The target is a BRCT domain-containing protein from Halobacteriales, possibly just one domain of it.

Target sequence: MGTALTDSKEKPDTRLPMTYVSHTVRSLCRDPIPDETVRLVLTFGEDASSGKIAEAVESLGGEVVRELQFDRLLVEVDQSELDAVCELDGVTAVETDAVLDQT

Starting nanobody, numbered sequentially along the chain: QVQLQESGGGLVQAGGSLRLSCAASGRGFRLNYMGWFRQAPGKEREFVAAISRSSGFTNYADSVKGRFTISRDNAKNTVYLQMNSLKPEDTAVYYCAAETIDEDGNLSNYWGQGTQVTVSS

Predicted starting complex, target first:
Amino acid sequence: MGTALTDSKEKPDTRLPMTYVSHTVRSLCRDPIPDETVRLVLTFGEDASSGKIAEAVESLGGEVVRELQFDRLLVEVDQSELDAVCELDGVTAVETDAVLDQT
Amino acid sequence: QVQLQESGGGLVQAGGSLRLSCAASGRGFRLNYMGWFRQAPGKEREFVAAISRSSGFTNYADSVKGRFTISRDNAKNTVYLQMNSLKPEDTAVYYCAAETIDEDGNLSNYWGQGTQVTVSS
Repeated sequence: MGTALTDSKEKPDTRLPMTYVSHTVRSLCRDPIPDETVRLVLTFGEDASSGKIAEAVESLGGEVVRELQFDRLLVEVDQSELDAVCELDGVTAVETDAVLDQT
Repeated sequence: QVQLQESGGGLVQAGGSLRLSCAASGRGFRLNYMGWFRQAPGKEREFVAAISRSSGFTNYADSVKGRFTISRDNAKNTVYLQMNSLKPEDTAVYYCAAETIDEDGNLSNYWGQGTQVTVSS
């Protein structure tokens, strides 16, 4: 996989470690509804602690719903905070709840 | 409702390789995530690797990054763990784990019975 080569697809360089953000989450980031929340599944790296990530979510006004297998947390956040959640230190993936992220 | 069957464990010399497989079977489920945990004698079970069924996103414990590779075959509901450059520290029972979605969208977790991996020096 090389760099992005088209003007319509000039996305960030894929050679660097990046947070994976699912299509559904990307769509919500582009058009959030400020009065609505969304449930997200956050995957975190081994060097990150679930406690620190939980604190970060709560500082954004979100709620930790529960811990999931495979180093993941189920959280609920205001849609206006999605960009900040995707940038949290230690988070390697952001997806919606499995029910919402079907395709 | 869901059964997980591991295979591929065994005895190997340090520096060697093994490939584990885990096949999921059953009715009325859809896989969401599958992965591997391991437990050495006297230690707590620890995460090794996982892969998302839909996106193919993978996640690894730092202790295995660069040496282990998880992959999937969605048509067979199977995941594989290719373990290279094995060290005695990798000796453990390896457990397959799956997160499934039922027809109502509810998540459930399942575990295999485990397969022994022993790495001799």

Nothing here was measured in the lab: every structure and every effect is a computed prediction.

The first variant combines Asn32Asp, Ser52Asp and Glu99Asp in the nanobody. In the starting design, our reference, CDR3's Glu99 forms a salt bridge with target Arg72, while Asn32 grazes target Arg72 and Ala98 and Ser52 grazes target Glu95. The variant is predicted to bind worse, and it has no reliable pose. Aspartate may be too short to keep the bridge, and at position 52 it would bring negative charge near the target's glutamate.

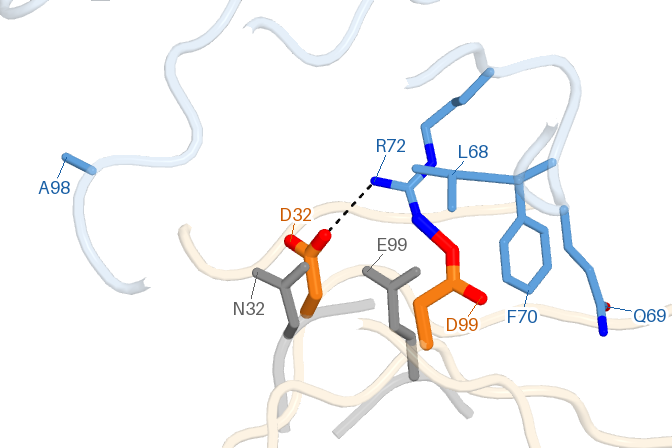
Glu99Asp and Asn32Asp near target Phe70, Arg72 and Ala98, with old side chains gray, new ones orange and target residues blue. Each close-up shows one of several predicted models, with close polar atoms joined by dashes; the discussion ignores those that don't recur across predictions.

Next come Tyr33Glu, Gly35Glu and Ser55Ala. In CDR1, Tyr33 lies against target Phe70 and Arg72 and hydrogen-bonds to target Glu95. Gly35 just reaches target Phe70, and Ser55 brushes target Tyr20 and Glu95. With these mutations, recognition is expected to deteriorate. The model cannot place the nanobody confidently, perhaps because a ring is lost and two carboxylates arrive beside the target's phenylalanine.

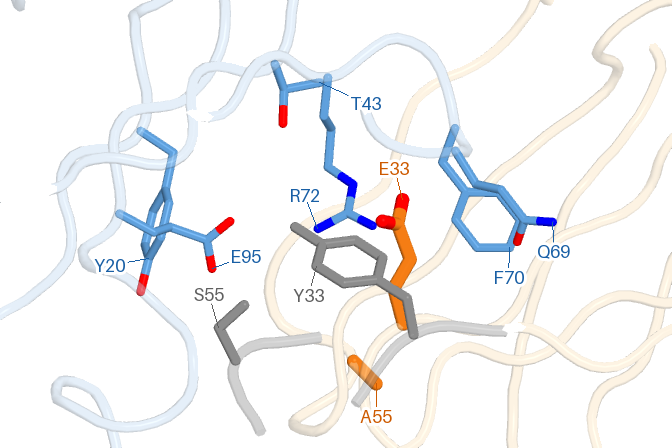
Tyr33Glu and Ser55Ala, shown with target Tyr20, Phe70, Arg72 and Glu95.

Arg30Gln, Asn32Trp and Leu107Gln alter three peripheral residues. Arg30 lightly contacts target Gln102, Asn32 target Arg72 and Ala98, and Leu107 target Arg66. Predicted affinity is compromised, and the pose is uncertain. Such faint contacts explain little, though tryptophan may be too bulky for position 32.

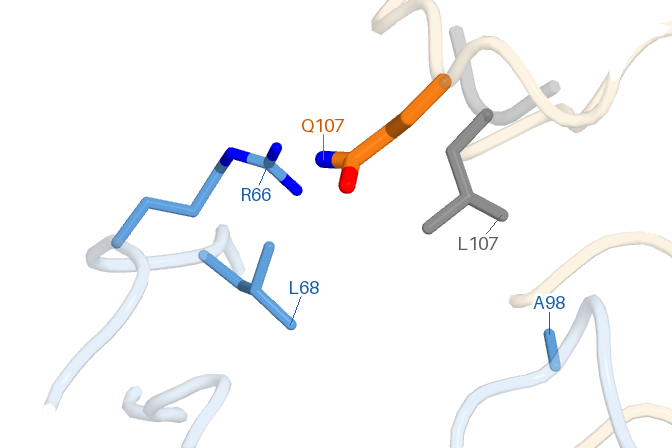
Leu107Gln near target Arg66, Leu68 and Ala98.

Ser54Asn in CDR2 is tried with Glu103Asp and Gly105Ala in CDR3. Of the old residues, only Gly105 makes any steady contact, brushing target Val99. According to the prediction, this variant binds far better than the reference, and it takes over that role. Ala105 still only brushes the valine, Asn54 and Asp103 find no steady partner, and the nanobody's Tyr33 settles against target Glu95. The contacts do not explain so large a gain, although alanine in place of glycine could stiffen CDR3.

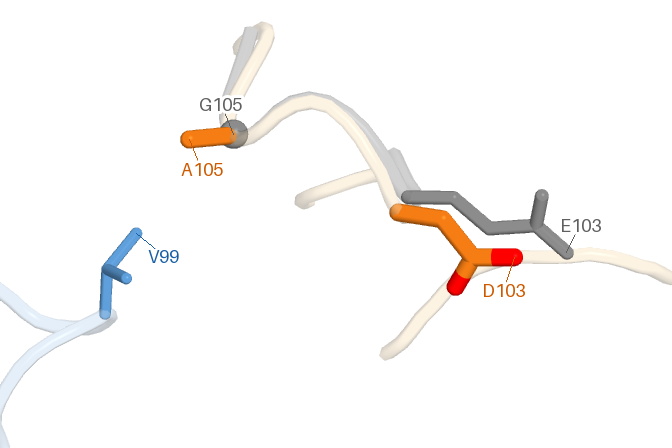
Gly105Ala and Glu103Asp, shown with target Val99.

Asn32Ala, Arg53Met and Phe57Val follow. CDR2's Phe57 rests on target Tyr20, Thr43 and Ala93, whereas Asn32 skims target Arg72 and Ala98, and Arg53 skims target Ala98 and Gln102. Of the two designs, the reference is predicted to be much the better binder. The variant lacks a dependable pose, plausibly because a short, branched valine cannot cover the patch that the ring spans.

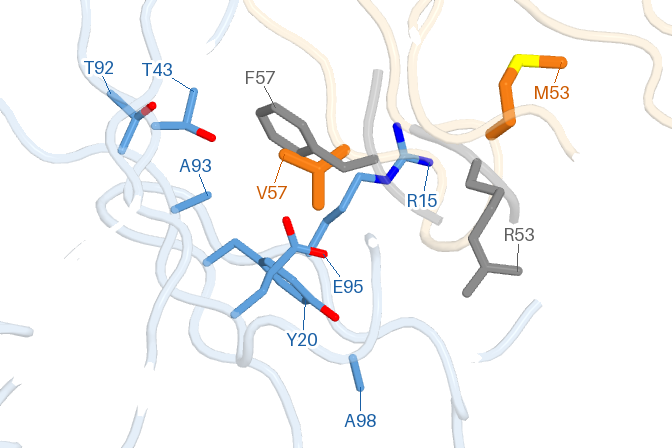
Phe57Val and Arg53Met, shown with target Tyr20, Thr43, Ala93 and Ala98.

The next set is Ser52Arg, Arg53Glu and Ile101Val. Ser52 sits at the edge of target Glu95, Arg53 skims target Ala98 and Gln102, and Ile101 leans on target Val99. On this prediction, the mutations would make binding much weaker, and no trustworthy pose emerges. Arginine might complement the target's glutamate in charge yet be too large for position 52, while Glu53 adds an acid near an already acidic stretch.

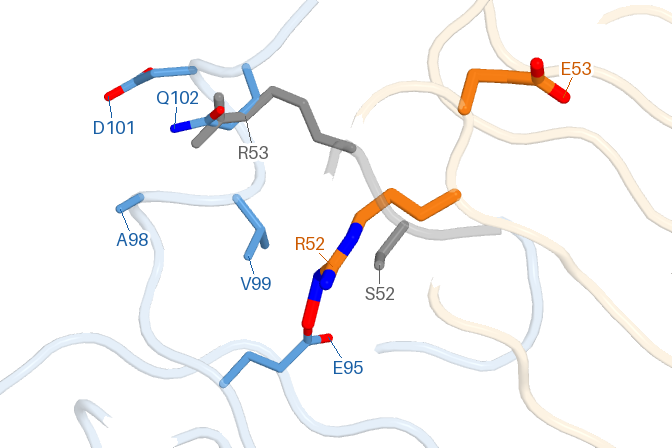
Ser52Arg and Arg53Glu near target Glu95, Ala98, Asp101 and Gln102.

Gly35Asp and Arg53Pro replace residues with marginal contacts, Gly35 to target Phe70 and Arg53 to target Ala98 and Gln102. The variant probably binds far worse, the model suggests, and its placement is unresolved. Aspartate may be hard to bury beside the phenyl ring, and proline could distort the CDR2 backbone.

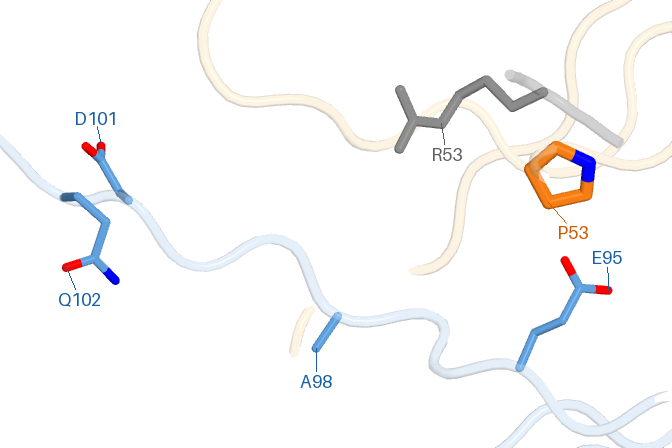
Arg53Pro near target Glu95, Ala98 and Gln102.

Arg30Lys, Asn32Leu and Tyr33Arg all fall in CDR1. Tyr33 contacts target Phe70, Arg72 and Glu95, hydrogen-bonding to the last. Arg30 grazes target Val99, and Asn32 target Arg72 and Ala98. Should these mutations be made, recognition is predicted to deteriorate sharply. There is no credible pose to inspect, but Arg33 would give up the ring and put positive charge next to the target's arginine.

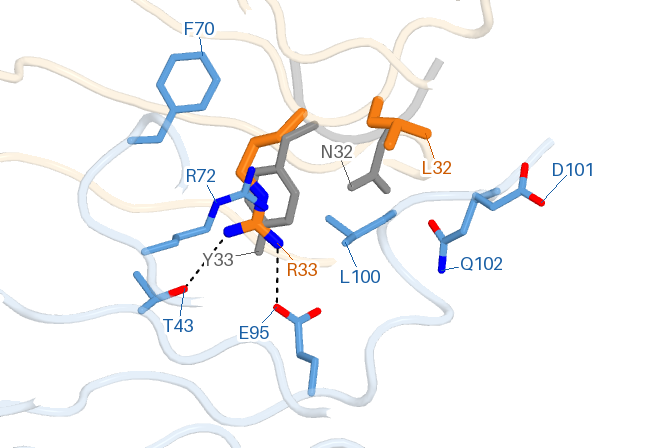
Tyr33Arg and Asn32Leu, shown with target Phe70, Arg72 and Glu95.

Now Met34Tyr and Ile101Thr are combined with the reversion Asn54Ser. Met34 scarcely reaches target Phe70, Asn54 has no steady partner, and Ile101 leans on target Val99. Predicted affinity is improved, making this the reference. The pose shifts, and Thr101 now nestles against target Leu68, Leu74 and Asp97, with a backbone hydrogen bond to target Arg39. Threonine, branched like isoleucine but polar, may suit this mixed surface, though the trio cannot be separated. Tyr34 and Ser54 make little or no contact.

Elsewhere in the nanobody, Tyr33 exchanges target Glu95 for Val41, Ser52 takes up a hydrogen bond to that glutamate, and Ser55 meets target Tyr20. Glu99 loses its salt bridge to target Arg72, so that pairing is evidently dispensable in this pose.

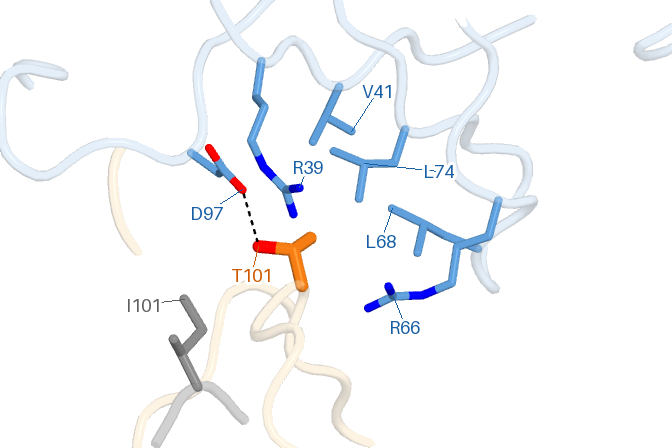
Ile101Thr among target Arg39, Leu68, Leu74 and Asp97.

Tyr33Leu, Arg53Ser and Asn109Asp come next. Tyr33 lies against target Val41, Phe70 and Arg72, Arg53 grazes target Thr103, and CDR3's Asn109 rests on target Gln69. According to the prediction, the variant binds far worse than the reference, without a settled pose. Leucine is hydrophobic but not flat, so it may fit poorly against the target's phenyl and guanidinium groups.

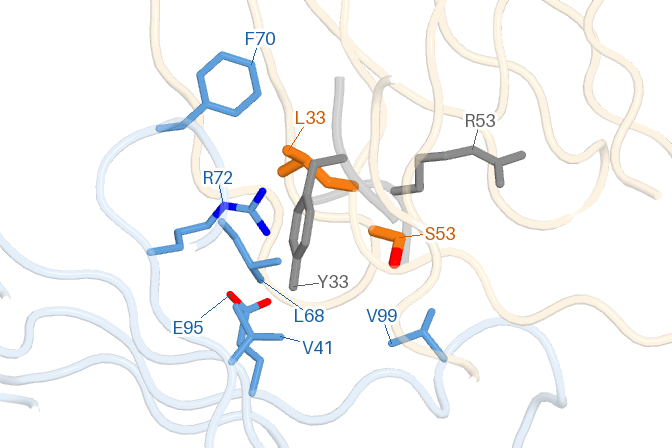
Tyr33Leu and Arg53Ser, shown with target Val41, Phe70 and Arg72.

Tyr33His and Arg53Trp change the same two residues, the first lying against target Val41, Phe70 and Arg72 and the second grazing target Thr103. They come with Ser108Asn, at a position without steady contact. Between variant and reference, the better predicted binder is the variant, which is carried forward. His33 keeps all of the tyrosine's partners, Trp53 lies against target Gln102, and Asn108 brushes target Arg66. The nanobody's Phe29 also meets target Gln102, and its Ser52 hydrogen-bonds to target Arg72. The likely reading is that histidine preserves a flat ring while the indole offers the glutamine a broad face.

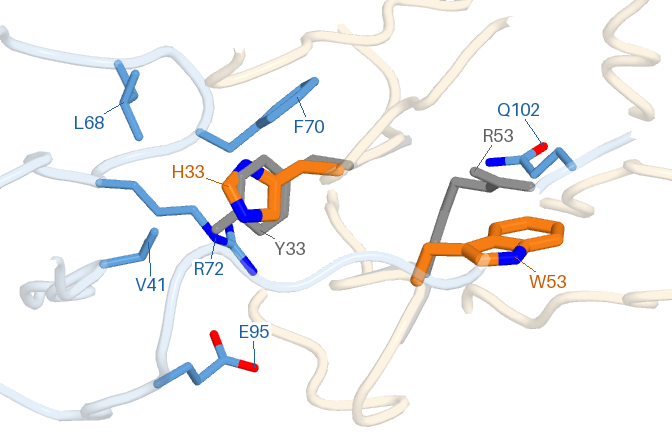
Tyr33His and Arg53Trp with target Val41, Phe70, Arg72 and Gln102.

Phe57Tyr is paired with Leu107Glu. Phe57 covers target Tyr20, Thr43 and Ala93, and Leu107 has no steady partner. On this prediction, the pair would make binding stronger, and the variant becomes the reference. Tyr57 keeps the ring's contacts and adds a hydrogen bond to target Thr92, while Glu107 stays clear of the target. In CDR1, Phe29 gains a backbone-to-backbone hydrogen bond with target Gln102 and contact with target Thr103, and Arg30 meets target Asp101. The new hydroxyl is the more obvious explanation, though it is not tested alone.

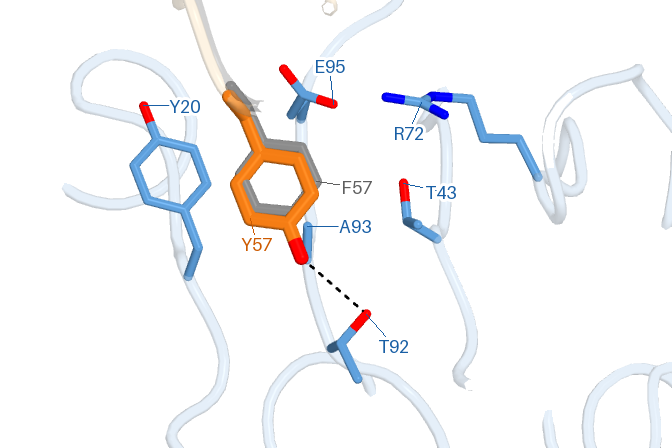
Phe57Tyr with target Tyr20, Thr43, Thr92 and Ala93.

Tyr34Met, Trp53Met and Tyr57Phe are then tried together. In the reference, Tyr34 and Trp53 both lie against target Gln102, Tyr34 also hydrogen-bonding to it, and Tyr57 bonds to target Thr92. The variant probably binds far worse, going by the model. Met34 only grazes target Phe70, Met53 only grazes target Leu100, and Phe57 keeps its packing without the hydrogen bond. The nanobody also loses backbone-mediated bonds from Leu31 to target Gln102 and from Ser54 to target Ala98, along with Phe29's contact with target Thr103. Its hold on the target's C-terminal tail seems to loosen.

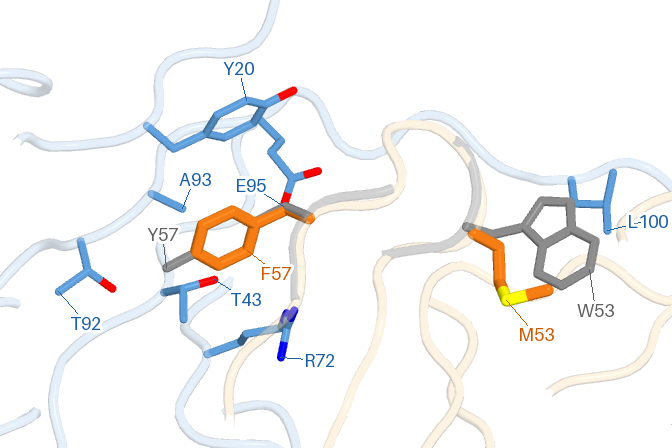
Tyr57Phe and Trp53Met, shown with target Tyr20, Thr92, Ala93 and Leu100.

His33Met, Tyr34Gln and Gly35Val rewrite consecutive CDR1 residues. His33 contacts target Val41, Phe70 and Arg72, Tyr34 holds target Gln102, and Gly35 just reaches target Phe70. With these mutations, recognition is expected to deteriorate greatly. The pose shifts: Met33 loses target Val41, Gln34 has no steady partner, and Val35 presses on target Phe70. The nanobody's Phe29 releases the tail, which instead pairs with the backbone of its Gly26 and Gly28 and touches its Val2. These new contacts apparently do not compensate for the lost rings or possible crowding at position 35.

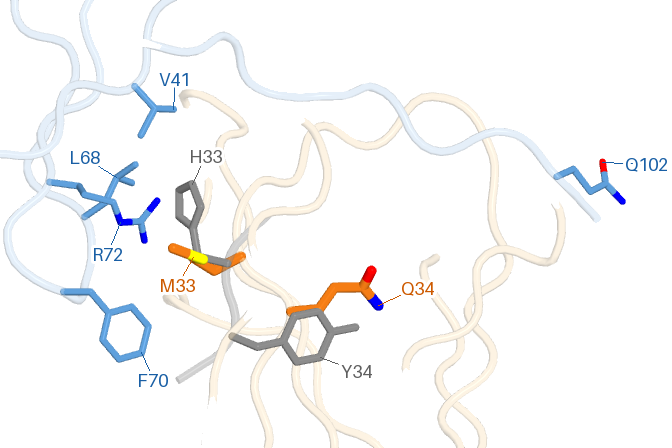
His33Met and Tyr34Gln, shown with target Val41, Phe70, Arg72 and Gln102.

The next variant carries Phe29Ser, Trp53Phe and Thr101Gly. Phe29 and Trp53 both contact target Gln102, with Phe29 extending to target Thr103. Thr101 sits against target Leu68 and Leu74 and hydrogen-bonds to target Asp97 and, through its backbone, target Arg39. Predicted affinity is severely compromised, and the pose is undetermined. All three side chains shrink, probably weakening the tail contact and the CDR3 anchor at once.

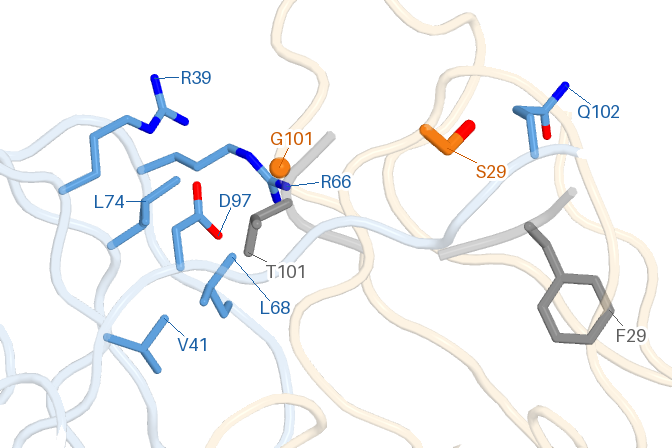
Thr101Gly and Phe29Ser, shown with target Arg39, Leu68, Leu74, Asp97 and Gln102.

Ser54Val, Tyr57Asn and Ala98Trp follow. Ser54 hydrogen-bonds to the backbone of target Ala98, Tyr57 covers target Tyr20, Thr43 and Ala93 while bonding to Thr92, and the nanobody's own Ala98 grazes target Phe70. According to the prediction, this variant binds far worse than the reference and cannot be placed reliably. Valine lacks serine's hydroxyl, asparagine lacks tyrosine's ring, and tryptophan may not fit at the base of CDR3.

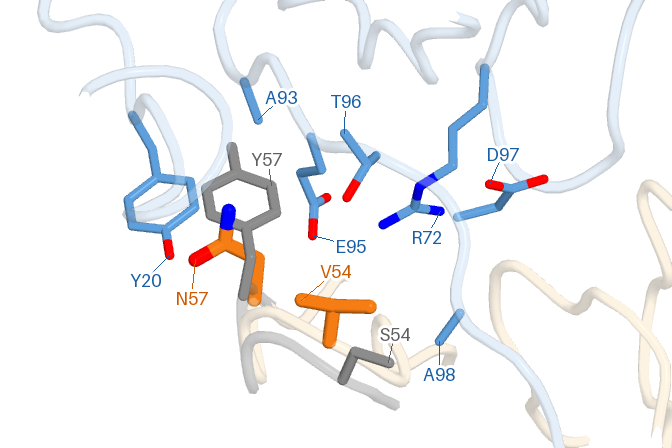
Tyr57Asn and Ser54Val, shown with target Tyr20, Ala93 and Ala98.

Tyr57Asn is also tried with Thr100Asp and Thr101Ser. Tyr57 occupies the patch around target Tyr20, Thr100 makes a backbone hydrogen bond to target Arg66, and Thr101 joins target Arg39, Leu68, Leu74 and Asp97. Of the two designs, the reference is by far the better predicted binder, and the variant has no convincing pose. Serine keeps a hydroxyl but lacks the methyl that may fit against the leucines, although losing the ring at 57 could suffice.

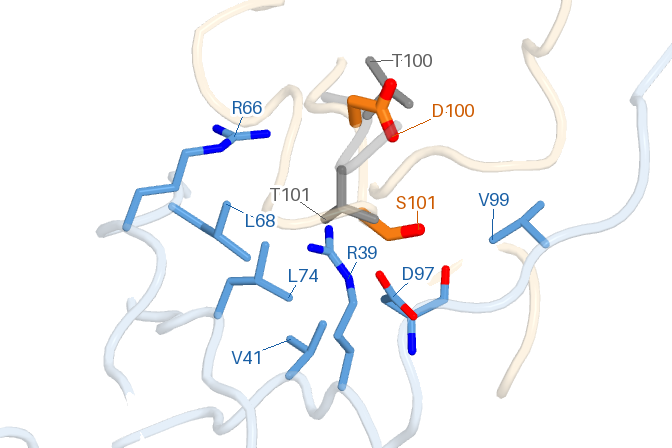
Thr101Ser and Thr100Asp, shown with target Arg39, Arg66, Leu68, Leu74 and Asp97.

Tyr34Met and Trp53Met, both replacing rings that hold target Gln102, are combined with Asn108Ser, where the asparagine brushes target Arg66. On this prediction, binding would be much weaker. Ser108 keeps that light contact, Met34 only grazes target Phe70, and Met53 has no steady partner. Lost too are the nanobody's contacts from Phe29 to target Thr103, Leu31 to target Gln102 and Ser52 to target Arg72. Since Tyr57 is intact here, the methionine pair shared with the earlier variant is the likely cause, though either member could dominate.

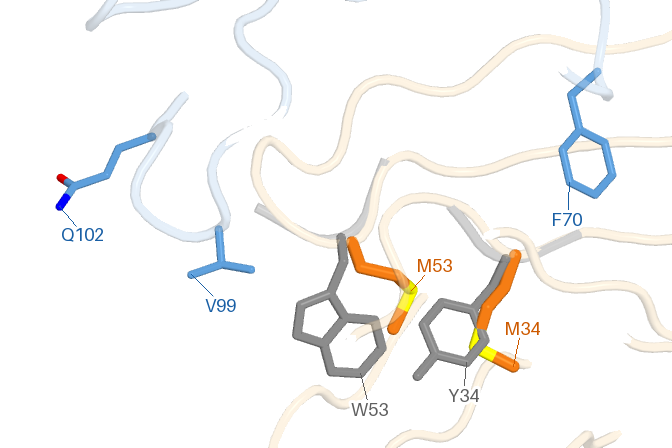
Tyr34Met and Trp53Met, shown with target Phe70, Val99 and Gln102.

The best design is therefore the one reached with Phe57Tyr and Leu107Glu, predicted to bind far better than the start, with a confidently modelled interface. It also retains Tyr33His, Met34Tyr, Arg53Trp, Ile101Thr, Glu103Asp, Gly105Ala and Ser108Asn.

Final sequence: QVQLQESGGGLVQAGGSLRLSCAASGRGFRLNHYGWFRQAPGKEREFVAAISWSSGYTNYADSVKGRFTISRDNAKNTVYLQMNSLKPEDTAVYYCAAETTDDDANENNYWGQGTQVTVSS

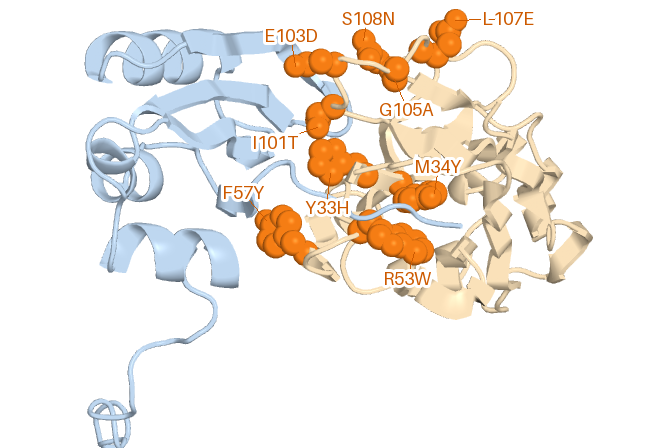
The whole final complex, with the target pale blue, the nanobody pale orange and side chains that differ from the start as orange spheres.

The predictions favor a binder that surrounds target Phe70, here with framework Phe37 and Phe47, the small Ala50 and Ala97, and a flat ring at 33 that also meets target Val41 and Arg72. They favor Phe29, Tyr34 and Trp53 gathered around the tail's Gln102, and a tyrosine at 57 covering target Tyr20, Thr43 and Ala93 while bonding to Thr92. Small polar side chains suit the spaces between: the binder's Ser52 and Ser55 bond to target Glu95, and its Asn32 and Ser54 to the tail's backbone. In CDR3, threonine at 101 suits target Leu68, Leu74 and Asp97, with the binder's Asp103 now forming a salt bridge to target Arg39.

Because the mutations came in groups, the warnings are inferences too. The predictions argue against replacing the rings at binder positions 33, 34, 53 and 57 with non-aromatic side chains, enlarging Gly35, putting charge at 52, changing Asn32, or trimming Thr101.